# Antibody mutations at the surface of YsnE

A loop glutamate, cradled by the heavy chain of an antibody Fv, distinguishes this site on YsnE, a putative N-acetyltransferase from Eubacteriales. Nearby lie a leucine, several lysines and a helix that faces the light chain. All structures and effects described here come from computational prediction, not from measurement.

Target sequence: MNYIVKRTTSEDVDFKFLEKQLDEELFQIYGEMQNNYSSHNTVRDLKTIIIYDDKKPIGCGCLKFLDCDLAEVKRVYVSLEYRNRGVAKIIVKEIEKLAIESNIKNIILQTGSRQKAAVNLYESMGYKLTENYGPYVNDNNSICMKKIV

Starting antibody: VH: EVQLQESGPSLVKPSQTLSLTCSVTGDSVSEDMWSWIRKFPGNKLEYMGYISWEGSTYYHPSLKSRISITRDTSKNQHYLQLSSVTTEDTATYYCANITQGYWGEGTLVTVSA VL: DIVLTQSPATLSVTPGDSVSLSCRASQSIDFLLHWYQQKSHESPRLLIKYIDNLMSGIPSRFSGSGSGTDFTLSINSVETEDFGMYFCQQMYGLPWTFGGGTKLEIK

Computed backbone of the complex, before any changes:
């Protein structure tokens, strides 16, 4: 209940700390396949949400603008001990607020084919499965979803 | 409520082009992915292809030389064309939003001399 | 293409029986497996998404399980309205494919 929301950029040192944890977790799940996504997951100067429990960064997510009416949710992560407490939902809601404030109508995202919990979360928030886009075309290990805000 | 309805001829002669229309109400054709699926005699279902919200298409490899899926966003319709049909193309044709599980009623198309 | 093999082809039961329908994929499809019901002269009806997510309006006697390559649709205490065809469908790899179906019929 007492989580603090920070709006910042992907250059924030607390974001980089969380991003490193995310990358380590993805490597454990996908191993060598994670290397195929490293260039797609390299982010700079993106609008970023960080969630804190007091002074501890516990979760994050980014918004990448792709077109005048289209943005992508990237780098959503919640620390293991804070999962299943609604933190991810808070992150995505705050990212959606950023998108709306920026006149973005369409929000897309990609997640891994082994991330059923992520798919369930996004569906519960009104995201629908869509065709793979951009670098994920012809990639069976990617699940792409879209929401109109 | 999203509703889909197929329309077009029920009888097509071999070598002709099968043309079907899907009319969509309750959702916008320009905002989602729309599919064609057919069901052969004997209950075999075959996914034929889609047109995406951006207008890009995917076609089943076995149909790629003969299939075209298009749309008219102002009429809120999407279309299937299948050229050079044979009796093997006799099936019930469905339009669908397969990711959300909405299907049209289906239309039986018989290919016969 | 990813082949989905459903068994048995036909399952004859008495209302009140509990049944399980099998779907096996020719390769891992992770959790991207859906179940449809189709009654005579009707369109397919989506019952379950992503192995075990029951669609709104579907009776709780339907459930799904499995992972990877082996999936099961279970119906606890079959009712007369449940008779018809059942198809599994994968959305892991294009072309998306359907199983050959299981016919659930009255004994």
């Amino acid at each position: 209940m007492n989580y603090i929301v920070k709006r910042t950029t992907s250059e924030d040192v607390d974001f980089k700390f969380l991003e490193k944890q995310l990358d380590e977790e993805l490597f454990q799940i996908y191993g060598e396949m994670q290397n195929n996504y490293s260039s797609h997951n390299t982010v700079r100067d993106l609008k970023t949400i960080i969630i804190y429990d007091d002074k501890k960064p516990i979760g994050c997510g980014c918004l990448k603008f792709l077109d005048c009416d289209l943005a992508e949710v990237k780098r959503v992560y919640v620390s293991l001990e804070y999962r299943n407490r609604g933190v991810a939902k808070i992150i995505v809601k705050e990212i959606e607020k950023l998108a709306i404030e920026s006149n973005i109508k369409n929000i897309i995202l990609q997640t891994g084919s082994r991330q059923k919990a992520a798919v369930n979360l996004y569906e519960s928030m009104g995201y629908k499965l869509t065709e793979n886009y951009g670098p994920y075309v012809n990639d069976n290990n990617s699940i792409c979803m879209k929401k109109i805000v | 409520e999203v509703q889909l309805q197929e329309s077009g001829p029920s009888l097509v002669k071999p070598s002709q082009t099968l043309s079907l229309t899907c009319s969509v109400t309750g959702d916008s054709v320009s905002e989602d992915m729309w599919s064609w699926i057919r069901k052969f005699p004997g209950n075999k279902l075959e996914y034929m292809g889609y047109i995406s919200w951006e207008g890009s298409t995917y076609y089943h490899p076995s149909l790629k030389s003969r299939i075209s899926i298009t749309r008219d966003t102002s009429k809120n319709q999407h279309y299937l064309q299948l050229s050079s049909v044979t009796t093997e193309d006799t099936a019930t044709y469905y339009c669908a939003n397969i990711t959300q599980g909405y299907w049209g009623e289906g239309t039986l198309v018989t290919v016969s001399a | 293409d990813i082949v989905l093999t459903q068994s048995p082809a036909t399952l004859s039961v008495t209302p009140g029986d509990s049944v399980s329908l099998s779907c096996r994929a020719s390769q891992s499809i992770d959790f991207l497996l859906h179940w449809y019901q189709q009654k005579s002269h009707e369109s397919p009806r989506l019952l379950i998404k992503y192995i075990d997510n029951l669609m709104s309006g579907i009776p709780s006697r339907f459930s799904g399980s499995g992972s990877g390559t082996d999936f099961t649709l279970s119906i606890n205490s079959v009712e007369t309205e449940d008779f018809g065809m059942y198809f599994c469908q994968q959305m892991y790899g294009l072309p998306w494919t359907f199983g050959g179906g299981t016919k659930l019929e009255i004994k």

Numbering runs sequentially along each chain and follows no antibody convention. Antibody residues are marked heavy or light. Each mutant is compared with the parent sequence, meaning the best design up to that point.

## The CDR3 loops and heavy CDR2

Light G93L is predicted to weaken binding sharply. Light Gly93 only grazes target Asn140, and the mutant has no reliable modelled placement. Leucine may crowd this spot or disfavor a loop shape that glycine allows.

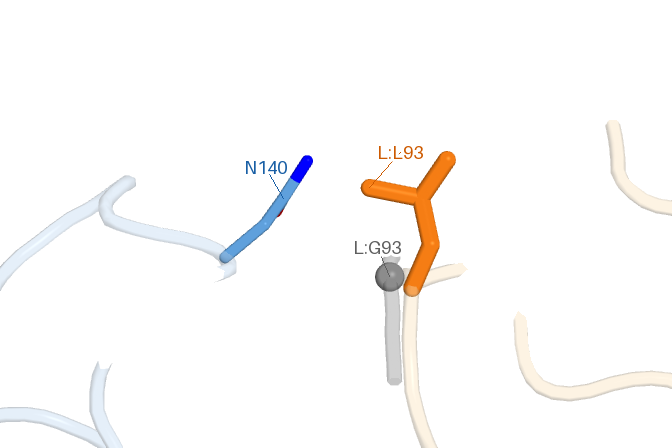
Light G93L beside target Asn140, with the old side chain in gray, the new one in orange and target residues in blue. The close-ups each come from a single predicted structure, whose polar contacts are dashed; a bond that most other predictions lack is treated as absent in the text.

Heavy S52N+T99W is a far poorer predicted binder. In the parent, heavy Ser52 hydrogen-bonds to the loop glutamate, target Glu131, while heavy Thr99 rests against target Leu129. Both replacements are larger and could obstruct these close approaches, but the mutant's pose is uncertain and neither can be blamed individually.

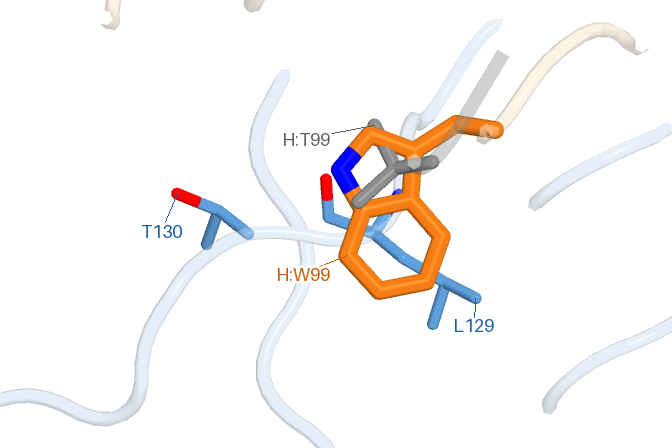
Heavy T99W with target Leu129 and Thr130.

## The target helix and neighboring strands and loops

Light Y50E+Y92L underperforms badly in silico. Light Tyr50 lies against Val119 and Glu123 of the target helix and hydrogen-bonds to the latter. Light Tyr92 covers target Ser113 and Asn140 and hydrogen-bonds to Asn141. The mutant, which cannot be placed reliably, gives up both rings and may bring an acid close to Glu123. Either mutation could be responsible.

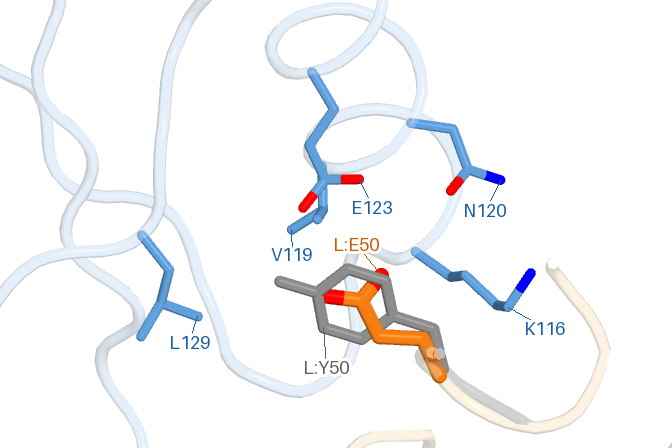
Light Y50E, overlaid on the parent's pose, with target Lys116, Val119, Asn120, Glu123 and Leu129.

Light Y50R is predicted to be severely damaging. Arginine could in principle pair with target Glu123, yet no convincing complex emerges. Complementary charge apparently cannot replace the flat ring against target Val119.

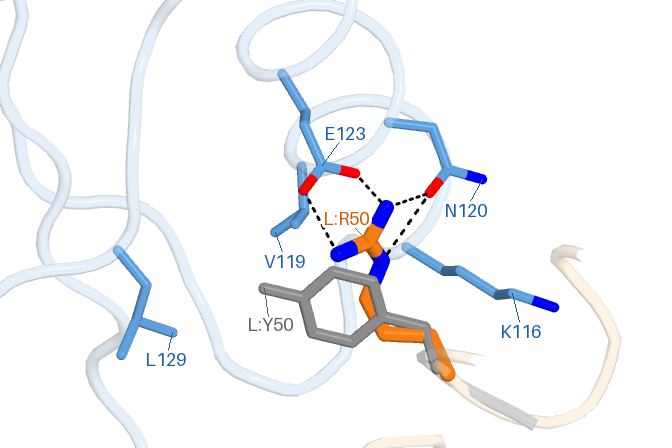
Light Y50R with target Lys116, Val119, Asn120, Glu123 and Leu129.

Heavy W53D is predicted to weaken binding greatly. Heavy Trp53 leans on Leu70 and Lys146 in the target's strands, and the mutant's position is unresolved. Aspartate might attract the lysine, but it probably cannot substitute for a broad nonpolar surface, and it adds negative charge near target Glu131.

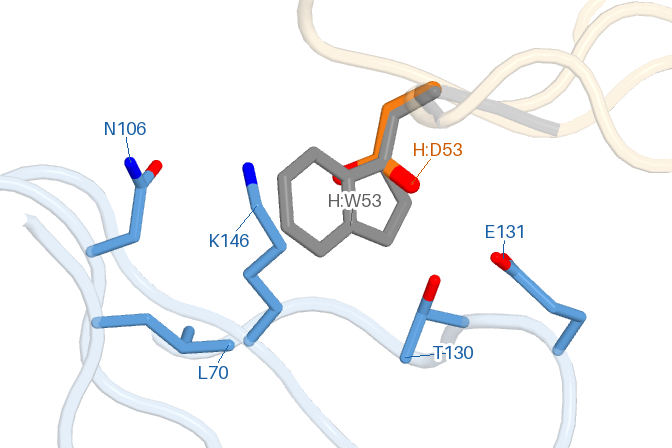
Heavy W53D, overlaid on the parent's pose, with target Leu70, Asn106, Thr130, Glu131 and Lys146.

Heavy D32S + light G93L is a much poorer predicted binder. Serine cannot keep the salt bridge from heavy Asp32 to target Lys128, and the leucine again replaces the glycine beside target Asn140. No dependable pose results. Because light G93L is very damaging alone in the predictions, this mutant says little about the salt bridge.

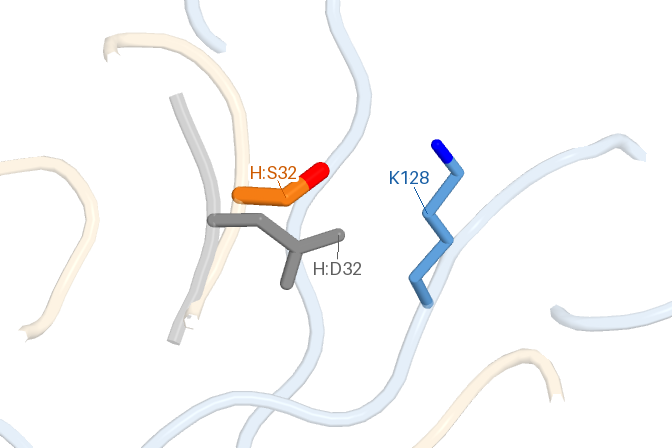
Heavy D32S with target Lys128.

Light F31Y underperforms by a wide margin in silico. Light Phe31 nestles among target Ser113, Arg114, Gln115, Lys116, Val119 and Ile143. Tyrosine adds only a hydroxyl, yet the complex is no longer modelled with confidence. The niche may lack either room or a hydrogen-bond partner for that group.

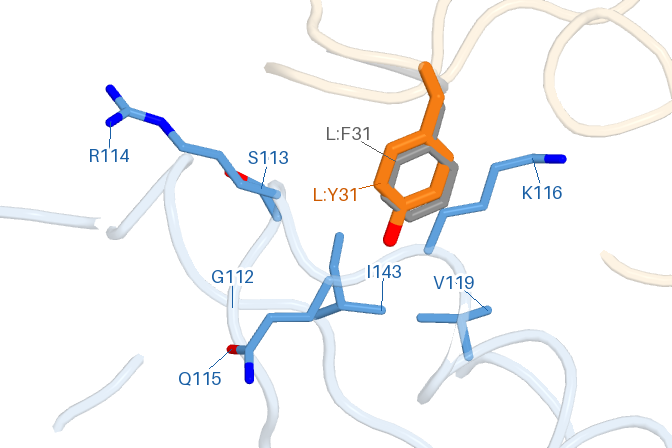
Light F31Y with target Gly112 through Lys116, Val119 and Ile143.

Light Y50T is predicted to be highly damaging. Threonine retains a hydroxyl but is probably too short to span target Val119 and Glu123, and the mutant finds no settled pose. Together with the arginine result, this suggests that the size and shape of the tyrosine matter.

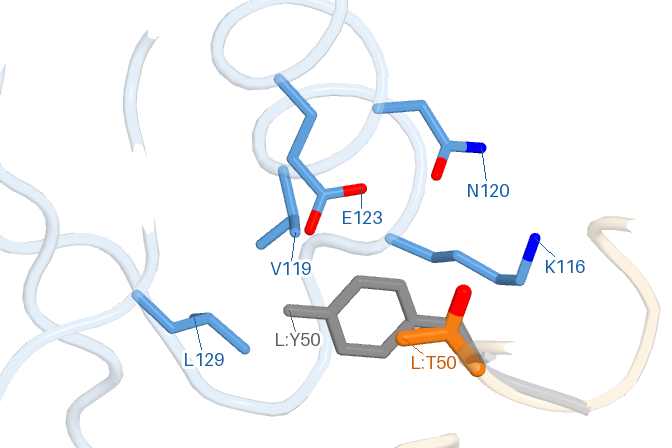
Light Y50T with target Lys116, Val119, Asn120, Glu123 and Leu129.

Light Y92E is predicted to weaken binding markedly, and its placement is uncertain. Glutamate can accept hydrogen bonds, but it lacks the ring that covers target Ser113 and Asn140. Even this polar loop surface seems to prefer an aromatic partner to an acid.

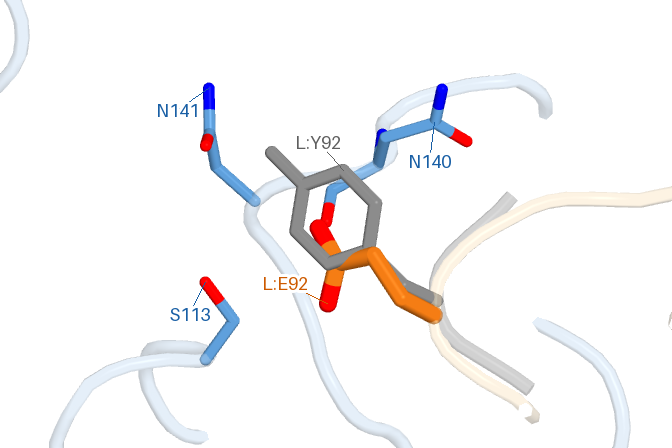
Light Y92E with target Ser113, Asn140 and Asn141.

## Around target Leu129 and the CDR1 loops

Heavy T99S is predicted to strengthen binding, and the mutant becomes the parent sequence. Serine touches target Leu129 just as threonine does, so the contacts do not explain the gain. Removing a methyl group may ease a tight fit.

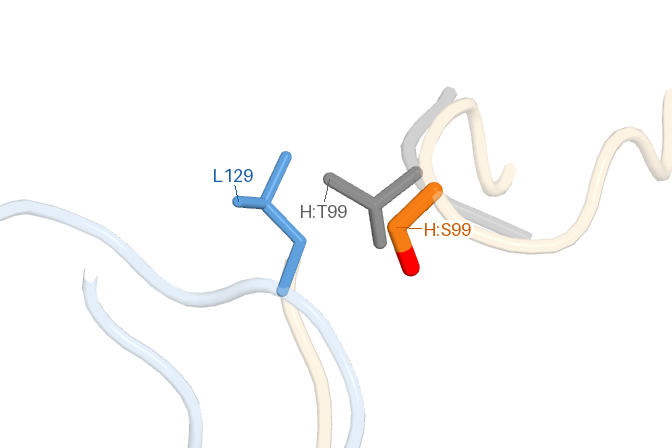
Heavy T99S with target Leu129.

Heavy G101D is a far poorer predicted binder than this new parent. Heavy Gly101 has no consistent contact with the target, yet the mutant cannot be positioned reliably. The effect may be indirect, through a change in the shape of heavy CDR3 or the introduction of a poorly accommodated charge.

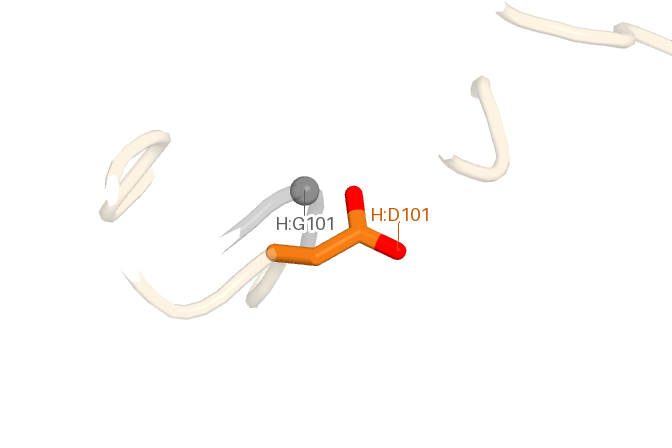
Heavy G101D, with no target residue near enough to be drawn.

Heavy E31Q + light D30I underperforms heavily in silico. In the parent, heavy Glu31 forms a salt bridge with target Lys105 and lies against Ile148, while light Asp30 hydrogen-bonds to target Ser113. Glutamine removes the charge, and the isoleucine side chain cannot hydrogen-bond. The resulting pose is unreliable, and the two effects cannot be separated.

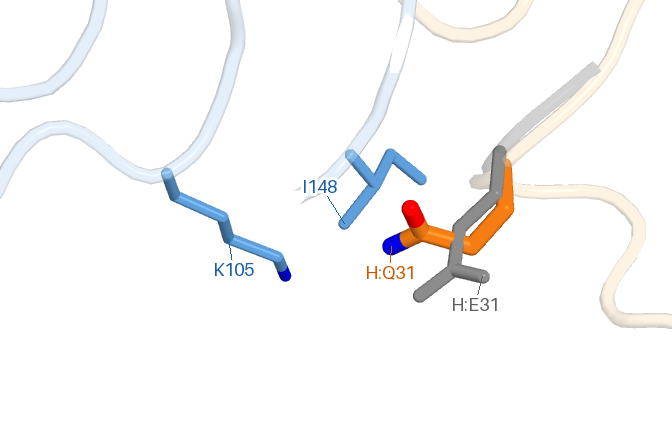
Heavy E31Q, overlaid on the parent's pose, with target Lys105 and Ile148.

Light F31N is predicted to be very damaging. Asparagine is small and polar, and it probably leaves the niche by target Val119 and Ile143 underfilled. No trustworthy pose is obtained. Since tyrosine also fares badly, the site appears to want a nonpolar group closely matching phenylalanine.

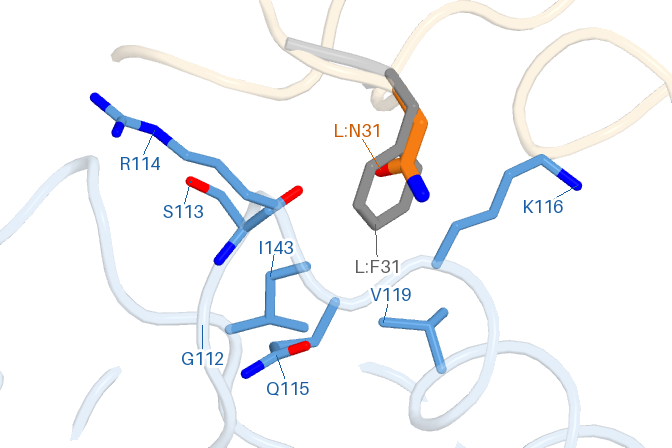
Light F31N with target Gly112 through Lys116, Val119 and Ile143.

Light M91L is predicted to be advantageous and joins heavy T99S in the parent sequence. Light Met91 sits against target Leu129, whereas the leucine only brushes it. Elsewhere, the salt bridge from heavy Glu31 to target Lys105 disappears. These losses do not account for the improvement, although a shorter, less flexible side chain might let neighboring residues settle better.

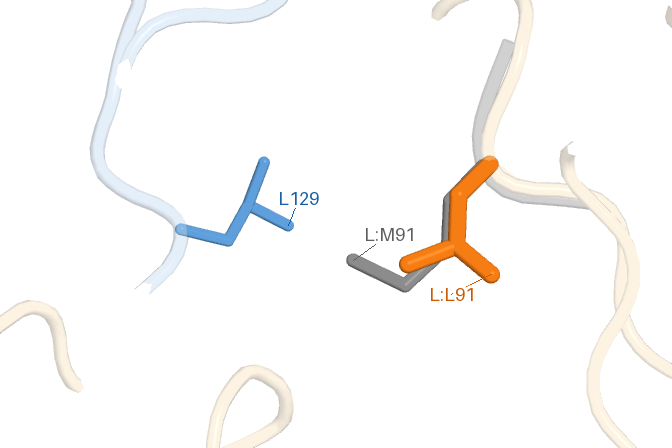
Light M91L with target Leu129.

## The heavy-chain edge

Heavy E31H+E54R outperforms the parent sequence in silico, and both mutations are kept. Heavy His31 preserves the glutamate's backbone hydrogen bond to target Lys146 and its contact with Ile148. Heavy Glu54 sits near the like charge of target Glu131, whereas heavy Arg54 forms a salt bridge with target Asp67. Exchanging repulsion for attraction is a plausible source of the gain, but neither mutation is tested alone. The gain comes despite the loss of hydrogen bonds from heavy Gln100 to target Lys128 and from light Asn53 to target Lys116.

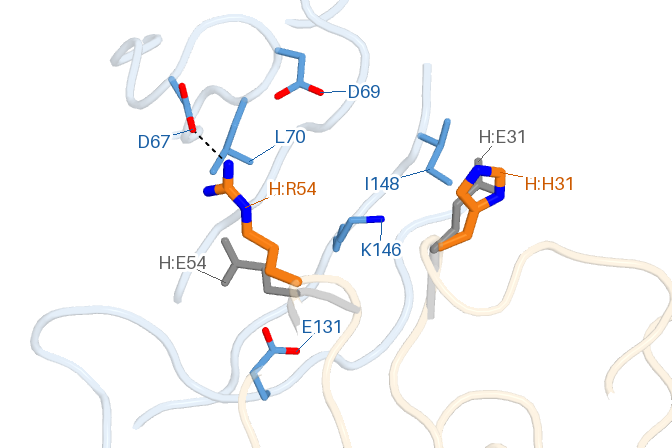
Heavy E31H+E54R with target Asp67, Asp69, Leu70, Glu131, Lys146 and Ile148.

## The interface as a whole

The best design carries heavy E31H+E54R+T99S and light M91L. It is a far better predicted binder than the starting antibody, and its interface is modelled with confidence.

Final antibody: VH: EVQLQESGPSLVKPSQTLSLTCSVTGDSVSHDMWSWIRKFPGNKLEYMGYISWRGSTYYHPSLKSRISITRDTSKNQHYLQLSSVTTEDTATYYCANISQGYWGEGTLVTVSA VL: DIVLTQSPATLSVTPGDSVSLSCRASQSIDFLLHWYQQKSHESPRLLIKYIDNLMSGIPSRFSGSGSGTDFTLSINSVETEDFGMYFCQQLYGLPWTFGGGTKLEIK

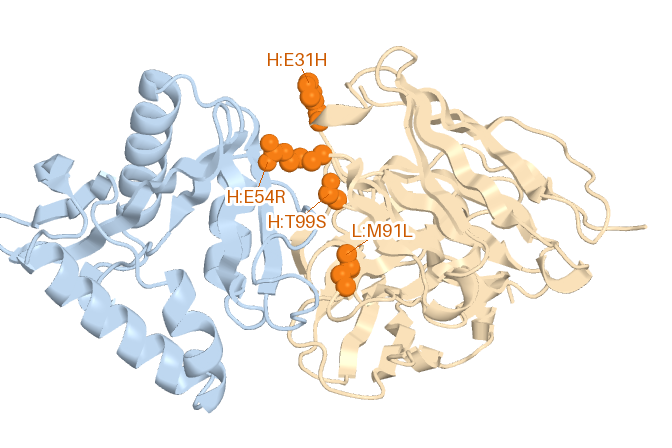
The final complex, with the target in pale blue, the antibody in pale orange and side chains that differ from the start as orange spheres.

The predictions favor an interface carried by aromatic side chains: light Phe31 in the niche by target Val119 and Ile143, light Tyr50 on the helix, light Tyr92 against Ser113 and Asn140, and heavy Trp53 over Leu70 and Lys146. Around target Leu129, they favor modest trimming, with serine at heavy 99 and leucine at light 91.

The favored design also matches local charge. Heavy Asp32 pairs with target Lys128, light Asp52 with Lys116, light Lys49 with Glu123 and heavy Arg54 with Asp67, while heavy Ser52 and Trp53 hydrogen-bond to Glu131. The individual value of these pairings remains untested, and heavy 31 need not be acidic.

The predictions argue against trading the aromatic rings for charged or small polar groups, adding a hydroxyl to light Phe31, or putting leucine at light Gly93 or aspartate at heavy Gly101, however little those glycines touch the target.